Student: The starting design is a nanobody against a GrpB family protein from Mammaliicoccus sciuri.

The target sequence is: KGLIKIKKVNIEKYNLYWVNLFAKESNNIKSIFGDELHSIHHIGSTSIPHISAKPIIDIMPIVNNIDNVDKYNHDFEKFDYDVHGEYGIVNRRYFTKLDKETNKKLYHVHVYDCKDDKNINRHLAFRDFLIEFPEVAK

The nanobody sequence is: DVQLVESGGGLVQPGGSLRLSCAASESIRGVDFMAWYRQGPGEQRELVAVIYSSGTTAYADSVKGRFTISRDNAKNMVYLLMSNLRPEDTAVYYCNRNFGLPWGQGTQVTVSS

Backbone model:
Amino acid sequence: KGLIKIKKVNIEKYNLYWVNLFAKESNNIKSIFGDELHSIHHIGSTSIPHISAKPIIDIMPIVNNIDNVDKYNHDFEKFDYDVHGEYGIVNRRYFTKLDKETNKKLYHVHVYDCKDDKNINRHLAFRDFLIEFPEVAK
Amino acid sequence: DVQLVESGGGLVQPGGSLRLSCAASESIRGVDFMAWYRQGPGEQRELVAVIYSSGTTAYADSVKGRFTISRDNAKNMVYLLMSNLRPEDTAVYYCNRNFGLPWGQGTQVTVSS
């Protein structure tokens, strides 16, 4: 009768709910890292108002010592994260979580050492630039 | 360690206006964003407006066009101007700058005919 809608990769209009998802999941990550957590930031396309993006929440926890992060892998797994180690970026730790209902990726977590100024500044400066100049983001 | 104090709530008729204020104990110049949330009776807390350090704003669809968030960095204040209020806007309103901070007491807004 009706056509089955096949949704492959959706680009959605900016949705303030993405900030809320970031805030809620950041509480879980804070509970995992405890005192190891230095700070935590919303990054990636869903952190940039007024642009369309895939609804994947990119989260950047900054930790005091990246060498300590692997001992928390089991705790991340308890929150339904897949553990990926460095996943192509030296001295990063990468975790992903799927939306259990859709089996699509919902959260991407990029963990960096507080001394990793290059990677941290790349993410934050790019986000802040596109927030201020959204026409450049297309 | 930052303290946020909400005020300006009250009882108002549908179609009315209120301005909420949020006083911060520390400078807000370097904060990524400041935001207003609300929690209605029996509901979970939801984000309604955000303002970034650049001045760029974003709003929940339910309040877009009726609410205006602003900030005064010199006074360490964040405001929410609410216009054309509806009964469904009835809630306790909270400001916040970072997730994971304890929520304050909030300020009650009641829209009743």
């Amino acid at each position: 009768k009706g056509l089955i809608k096949i949704k492959k990769v959706n680009i959605e209009k900016y949705n303030l709910y993405w900030v809320n998802l970031f805030a809620k999941e950041s509480n879980n990550i804070k509970s995992i890292f405890g005192d190891e957590l230095h700070s935590i930031h919303h990054i990636g396309s869903t952190s940039i108002p007024h642009i369309s993006a895939k609804p994947i929440i990119d989260i950047m926890p900054i930790v005091n010592n990246i060498d300590n992060v692997d001992k928390y892998n089991h705790d991340f797994e308890k929150f339904d994260y897949d553990v990926h180690g460095e996943y192509g970026i030296v001295n990063r730790r990468y975790f992903t979580k799927l939306d259990k209902e859709t089996n699509k990726k919902l959260y991407h977590v990029h963990v960096y050492d507080c001394k990793d100024d290059k990677n941290i500044n790349r993410h934050l400066a790019f986000r802040d630039f596109l927030i201020e100049f959204p026409e450049v983001a297309k | 360690d930052v303290q946020l104090v909400e005020s300006g709530g009250g009882l108002v008729q549908p179609g009315g206006s209120l301005r909420l204020s949020c006083a911060a104990s520390e400078s807000i110049r370097g904060v990524d964003f400041m935001a207003w949330y609300r929690q209605g009776p029996g509901e979970q807390r939801e984000l309604v407006a955000v303002i970034y350090s650049s001045g760029t704003t974003a709003y929940a669809d339910s309040v877009k066009g009726r609410f205006t968030i602003s900030r005064d960095n010199a006074k360490n204040m964040v405001y929410l101007l609410m216009s054309n209020l509806r009964p469904e806007d009835t809630a306790v309103y909270y400001c916040n700058r970072n997730f994971g901070l304890p929520w304050g007491q909030g300020t009650q807004v009641t829209v009743s005919s």

How does it sit?

Tutor: The prediction cannot place it reliably on the target. Every structure and effect here comes from a computed assessment of the interface, not from measurement. Numbering runs sequentially along each chain instead of following an antibody scheme.

Student: The start is our current lead, with no dependable contacts. What about Tyr52 to Pro and Ser54 to Trp, in its binding loop CDR2?

Tutor: The calculation disfavors this mutant. It has no reliable placement either, so contacts cannot say why.

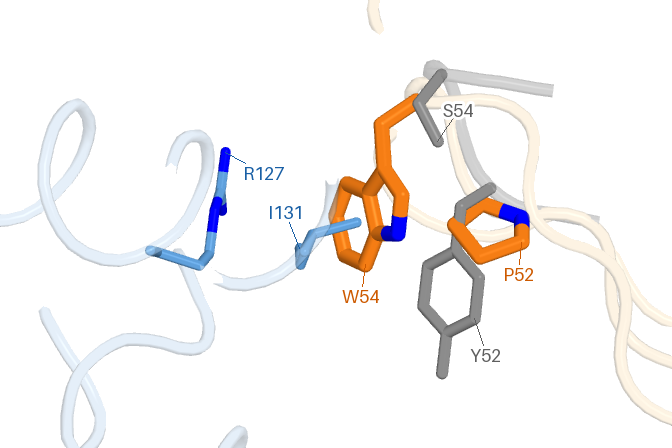
Tyr52 to Pro and Ser54 to Trp near target Arg127 and Ile131, with the old binder overlaid on the new pose, old side chains gray, new ones orange and target residues blue. Each close-up shows one of several predicted models, with close polar atoms joined by dashes; the description keeps to bonds found in a majority of the models.

Student: And Tyr52 to Leu, with Gly100 to Ser in CDR3?

Tutor: That pair is expected to hurt. How the binder sits remains unresolved.

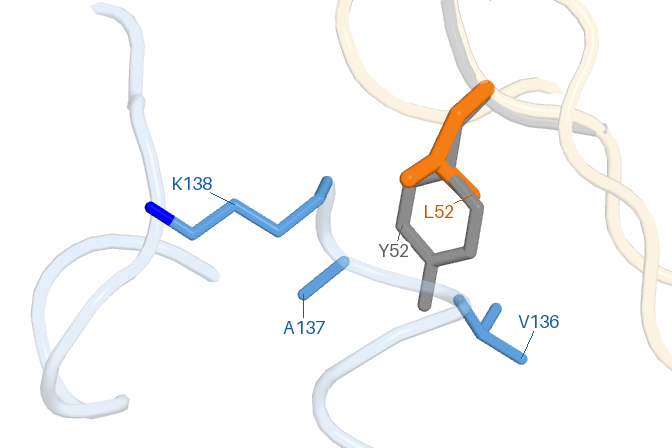
Tyr52 to Leu near target Val136, Ala137 and Lys138, with the old binder overlaid on the new pose.

Student: What about Asp32 to Glu in CDR1, with Ser54 to Ile and Ala58 to Met in CDR2?

Tutor: They are disfavored, again without a trustworthy interface to interpret.

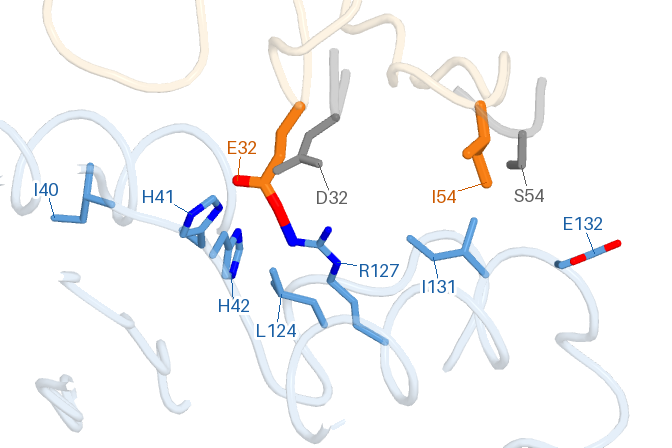
Asp32 to Glu and Ser54 to Ile, with target His41, Arg127, Ile131 and Glu132.

Student: Val50 to Glu and Ser54 to Gln, both in CDR2?

Tutor: These are expected to hurt. With the placement uncertain, I cannot blame the added charge.

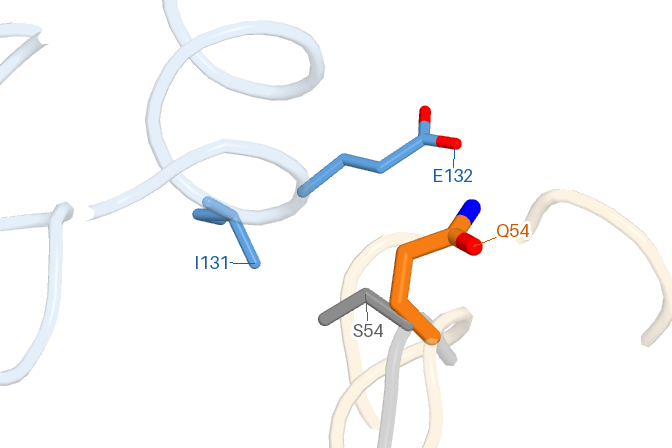
Ser54 to Gln beside target Ile131 and Glu132.

Student: How about Phe33 to Tyr in CDR1, with Val50 to Ala and Ala58 to Tyr?

Tutor: This mutant is disfavored relative to the start and finds no settled position.

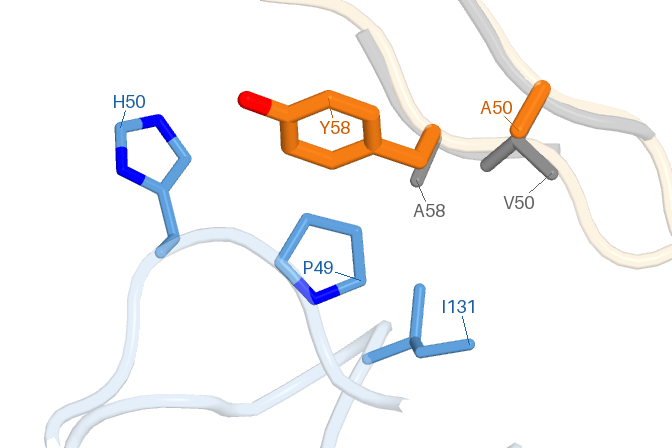
Ala58 to Tyr and Val50 to Ala near target Pro49, His50 and Ile131, with the old binder overlaid on the new pose.

Student: And Phe33 to Trp, with Thr57 to Glu in CDR2 and Asn98 to Gln in CDR3?

Tutor: The calculation strongly favors it, making it the current lead. The binder now has a defined position. Trp33 rests against the target's helical Val19 and Phe22, Gln98 also meets Phe22, and the backbone of Glu57 hydrogen-bonds to target His50. The broad tryptophan ring plausibly suits that hydrophobic patch, but the edits come together, so none earns sole credit.

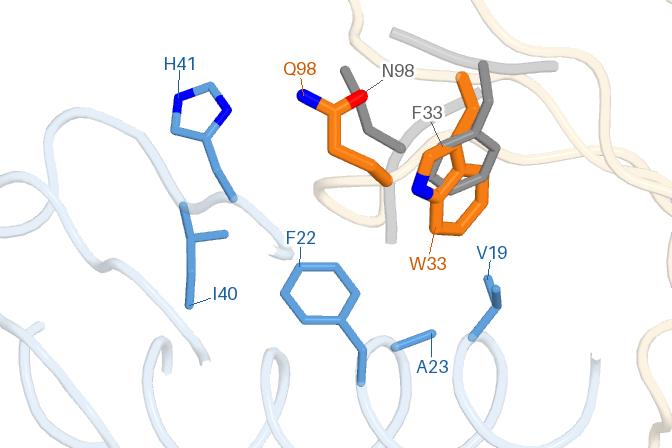
Phe33 to Trp and Asn98 to Gln, with target Val19, Phe22, Ala23, Ile40 and His41.

Student: Binder Leu101, in CDR3, has no consistent target contact. What does Leu101 to Ala do?

Tutor: It is expected to help and joins the current lead. Alanine makes no consistent contact either, so contacts do not explain the gain. An effect on loop shape is one possibility.

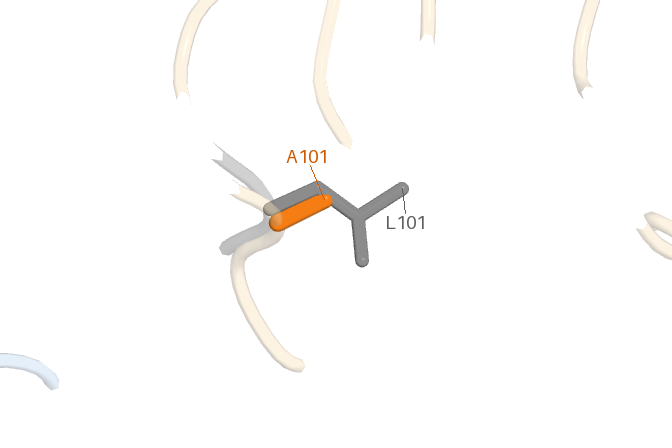
Leu101 to Ala, with no target residue close enough to draw.

Student: Binder Ala58 lies against target Tyr14. What about Ala58 to Pro?

Tutor: That is strongly disfavored, and the placement becomes unreliable. Proline restricts the backbone and lacks an amide hydrogen, which may distort the stretch where neighboring Glu57 bonds to the target.

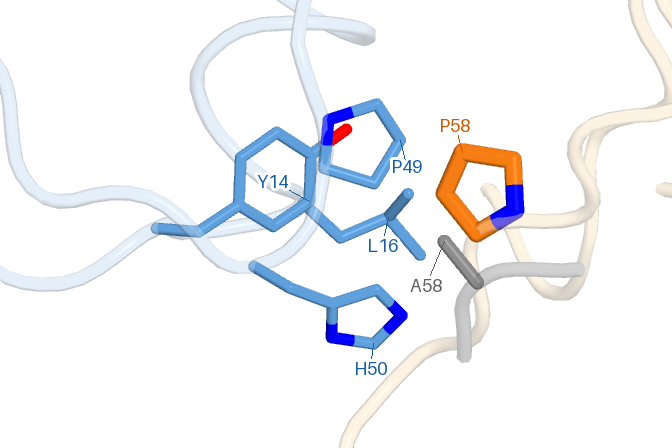
Ala58 to Pro among target Tyr14, Leu16, Pro49 and His50.

Student: Suppose we revert Glu57 to Thr and Gln98 to Asn. In the current lead, Glu57 has its backbone bond, while Gln98 only grazes target Phe22, Ser26, Ile40 and His41.

Tutor: The reversal is expected to hurt. Thr57 keeps the bond to target His50, and Asn98 even hydrogen-bonds to the backbone of target Ile40, so the contacts offer no clear reason. Glu57 and Gln98 stay, preferred as a pair.

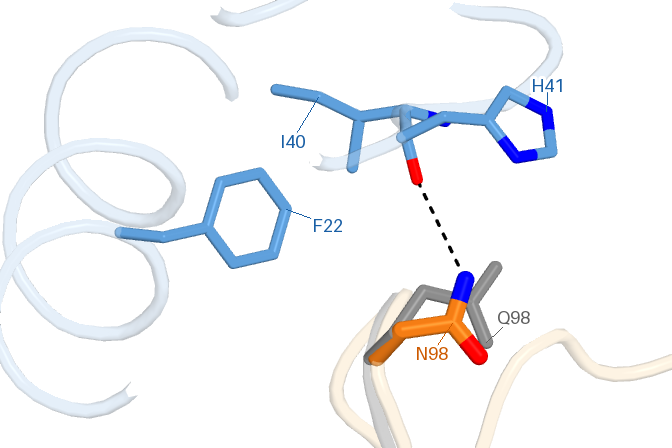
Gln98 to Asn beside target Phe22, Ile40 and His41.

Student: Binder Ser54 brushes target Ile131 and Glu132. How does Ser54 to Asp fare?

Tutor: The calculation disfavors it heavily, and no dependable pose remains. A likely reason is repulsion between the new carboxylate and target Glu132.

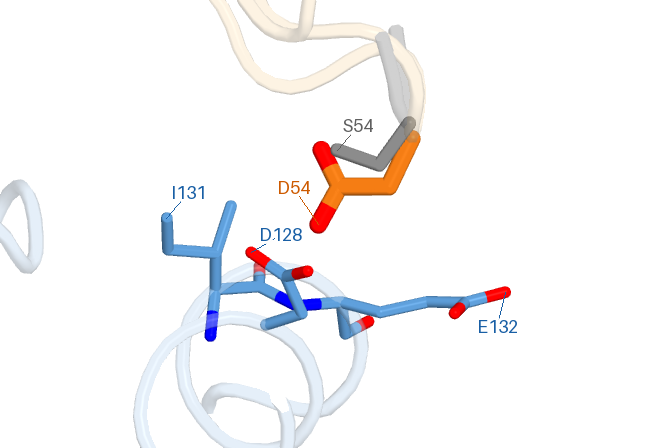
Ser54 to Asp near target Asp128, Ile131 and Glu132, with the mutant overlaid on the earlier pose.

Student: Consider Asp32 to Gly, Thr56 to Ser and Phe99 to Leu. Asp32 hydrogen-bonds to target His41 and forms a salt bridge with Arg127. Thr56, in CDR2, touches target Pro49 and Ile131, bonding to the latter's backbone. Phe99, in CDR3, covers target Lys30 and Leu37 through Ile40.

Tutor: Together they are expected to hurt badly. The binder loses its defined position. Each edit trims a contacting side chain, probably sacrificing both charge pairing and packing, though their shares cannot be separated.

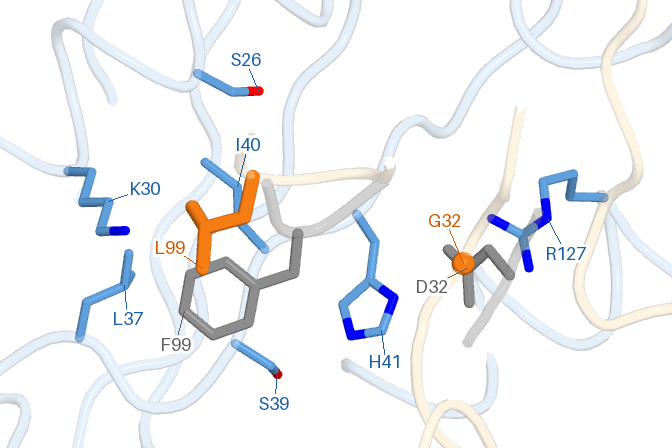
Phe99 to Leu and Asp32 to Gly, with target Lys30, Leu37, Ser39, Ile40, His41 and Arg127.

Student: Binder Glu57 bonds to target His50 through its backbone. What about Glu57 to His?

Tutor: It is strongly disfavored, leaving the placement uncertain. Histidine could offer the same backbone bond, as threonine does, so that contact does not explain it. The ring's shape or the lost charge may contribute.

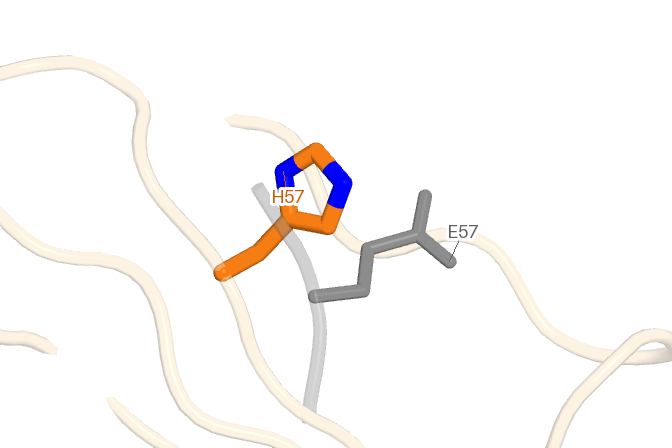
Glu57 to His, with no target residue near enough to show.

Student: Take Trp33 to Phe, Tyr59 to Phe and Gly100 to Met. Trp33 sits on target Val19 and Phe22, Tyr59 in CDR2 skims target Leu16, and Gly100's backbone bonds to target Lys30.

Tutor: This mutant is expected to hurt greatly. Both phenylalanines keep their predecessors' contacts, but Met100 loses the bond and only brushes target Asn27. Binder Phe99 leaves target Lys30 and Leu37, and binder Gln44 loses a hydrogen bond to target Lys24. Despite contacts gained by binder Asp32 and Gln98, a shifted CDR3 or the smaller ring at 33 may be too costly.

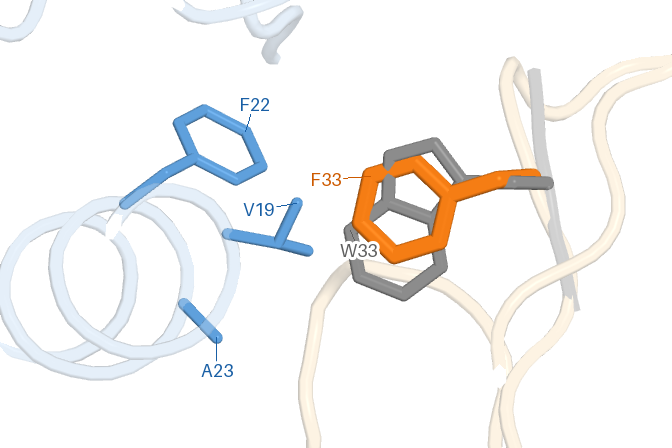
Trp33 to Phe against target Val19, Phe22 and Ala23.

Student: What about Tyr52 to Trp and Ser54 to Val? Tyr52 rests on target Pro49 and Ile131, while Ser54 grazes Ile131 and Glu132.

Tutor: The pair is favored, and both edits enter the current lead. Trp52 keeps those partners and also reaches target Val19, while Val54 stays in light contact. Binder Asp32 gains packing against target Arg127, though binder Gln44 loses its Lys24 bond and Ala58 eases off target Tyr14. The larger ring may bridge the hydrophobic surfaces better, but its effect is not isolated.

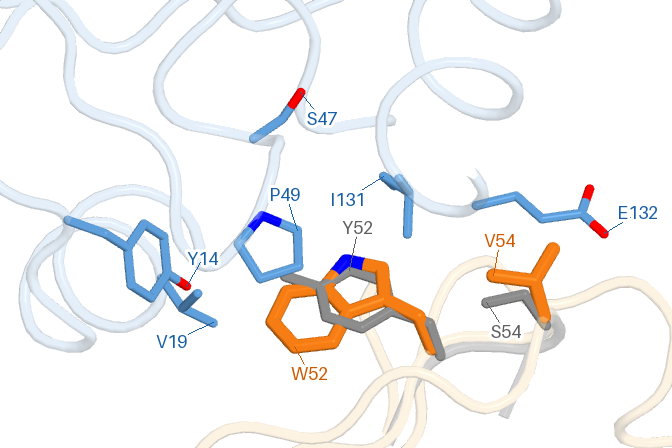
Tyr52 to Trp and Ser54 to Val, with target Val19, Pro49, Ile131 and Glu132.

Student: And Val50 to Ile, Ala58 to Met and Phe99 to Leu? Val50 contacts target Leu16, Ala58 skims target Tyr14, Leu16 and His50, and Phe99 covers its patch from Lys30 to Ile40.

Tutor: The calculation disfavors them. Met58 presses more closely on its neighbors and Ile50 moves to target Val19, but Leu99 retains only target Ser39. Binder Leu47, Trp52 and Thr56 also lose packing on target Asn20, Val19 and Pro49, respectively. Leucine probably cannot replace the broad aromatic face, though the other edits may share the blame.

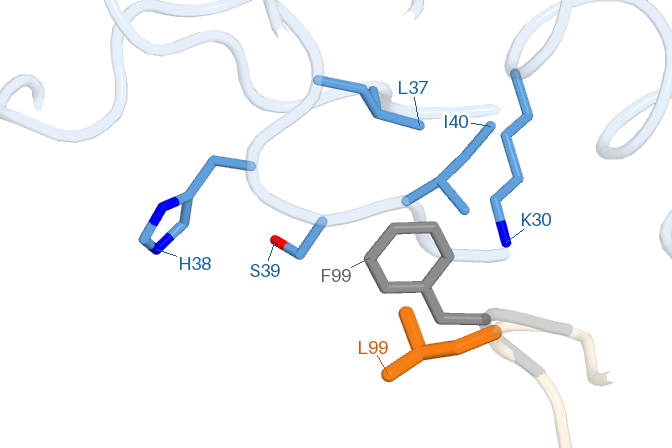
Phe99 to Leu beside target Lys30, Leu37, His38, Ser39 and Ile40.

Student: How about Asp32 to Arg, Phe99 to Tyr and Gly100 to Lys? Asp32 engages target His41 and Arg127, while Phe99 and Gly100 both meet target Lys30.

Tutor: These are expected to hurt severely, and the pose is no longer reliable. Positive charges facing target Arg127 and Lys30 would plausibly be repelled. The tyrosine's own effect is unknown.

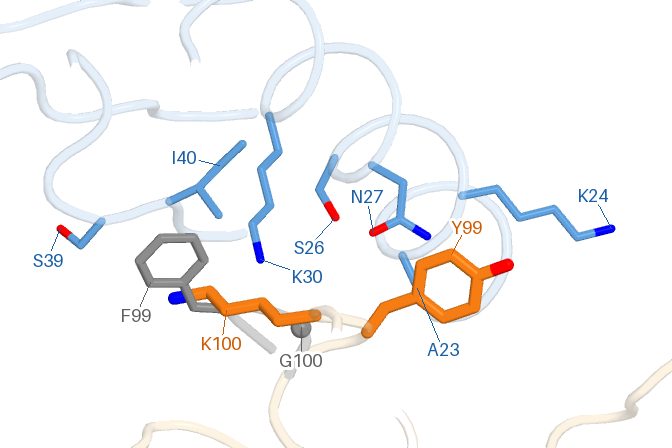
Phe99 to Tyr and Gly100 to Lys near target Asn27, Lys30, Ser39 and Ile40, with the mutant overlaid on the earlier pose.

Student: What of Val54 to Thr, Thr56 to Asn and Gly100 to Tyr? Val54 brushes target Ile131 and Glu132, Thr56 rests on target Pro49, and Gly100 has its backbone bond.

Tutor: That mutant is disfavored. Thr54 and Asn56 both settle against target Ile131, and Tyr100 adds target Ala23 and Asn27 while keeping the Lys30 bond. Binder Asp32 loses packing on target Arg127, which may matter, but the contacts give no clear explanation. Touching more of the target need not help.

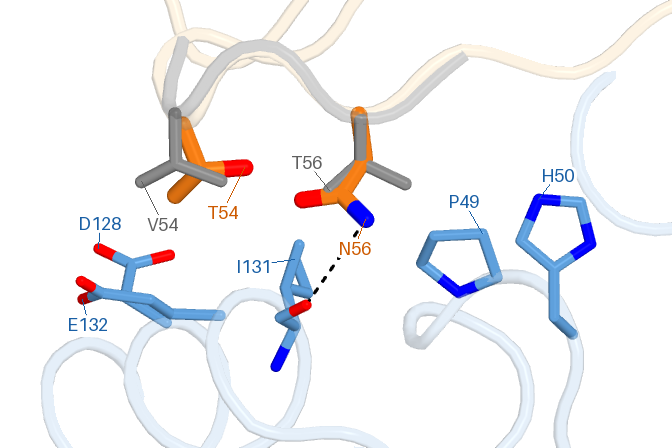
Thr56 to Asn and Val54 to Thr, with target Pro49, His50, Asp128, Ile131 and Glu132.

Student: And Thr56 to Ala with Gln98 to Ile? Thr56 touches target Pro49, and Gln98 now lies on target Phe22 and hydrogen-bonds to the backbone of Ile40.

Tutor: The calculation strongly disfavors this. Ala56 only grazes target Pro49 and Ile131. Ile98 meets target Phe22 and His41, but its side chain cannot hydrogen-bond. Binder Gly100 also loses its bond to target Lys30, while Val54 gains target Asp128. The new packing probably fails to repay the lost bonds.

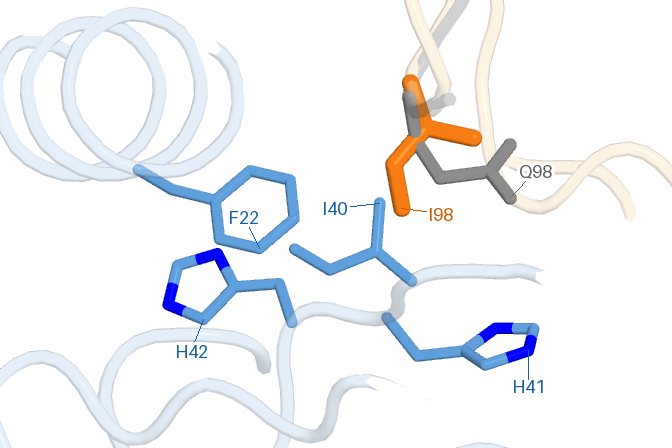
Gln98 to Ile beside target Phe22, Ile40, His41 and His42.

Student: Which design is best overall?

Tutor: The one carrying Phe33 to Trp, Tyr52 to Trp, Ser54 to Val, Thr57 to Glu, Asn98 to Gln and Leu101 to Ala. It is strongly favored over the start, with a confidently predicted interface.

Its sequence is: DVQLVESGGGLVQPGGSLRLSCAASESIRGVDWMAWYRQGPGEQRELVAVIWSVGTEAYADSVKGRFTISRDNAKNMVYLLMSNLRPEDTAVYYCNRQFGAPWGQGTQVTVSS

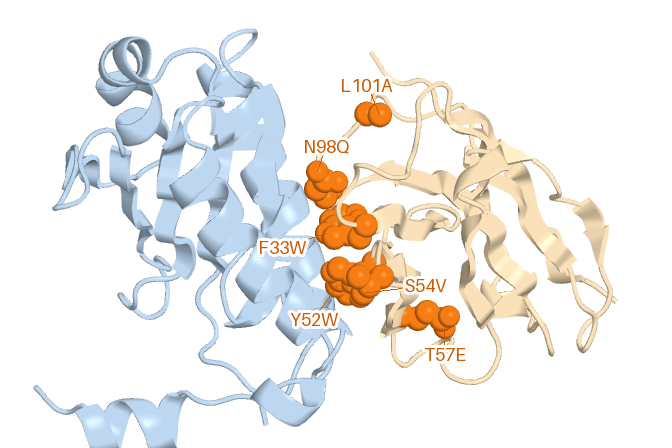
The whole final complex, with the target pale blue, the binder pale orange and side chains that differ from the start as orange spheres.

Student: What does this target want from a binder?

Tutor: The predictions favor broad aromatic side chains: Trp33 on target Val19 and Phe22, Trp52 across target Val19, Pro49 and Ile131, and Phe99 over target Lys30 and Leu37 through Ile40. Binder Val50 and framework Leu47 add hydrophobic packing around target Leu16, and Thr56 meets target Pro49.

They also favor an acidic Asp32 facing target His41 and Arg127, the amide of Gln98 reaching target Ile40's backbone, and backbone bonds from Glu57 and Gly100 to target His50 and Lys30. At binder position 101, small alanine is preferred to leucine.

Single edits argue against Asp54, His57 and Pro58 in the binder. Combined edits suggest, less certainly, avoiding positive charge at 32 or 100, bulk at 100, smaller side chains at 33, 56 or 99, and a nonpolar residue at 98. Whether any of these designs really binds remains unknown.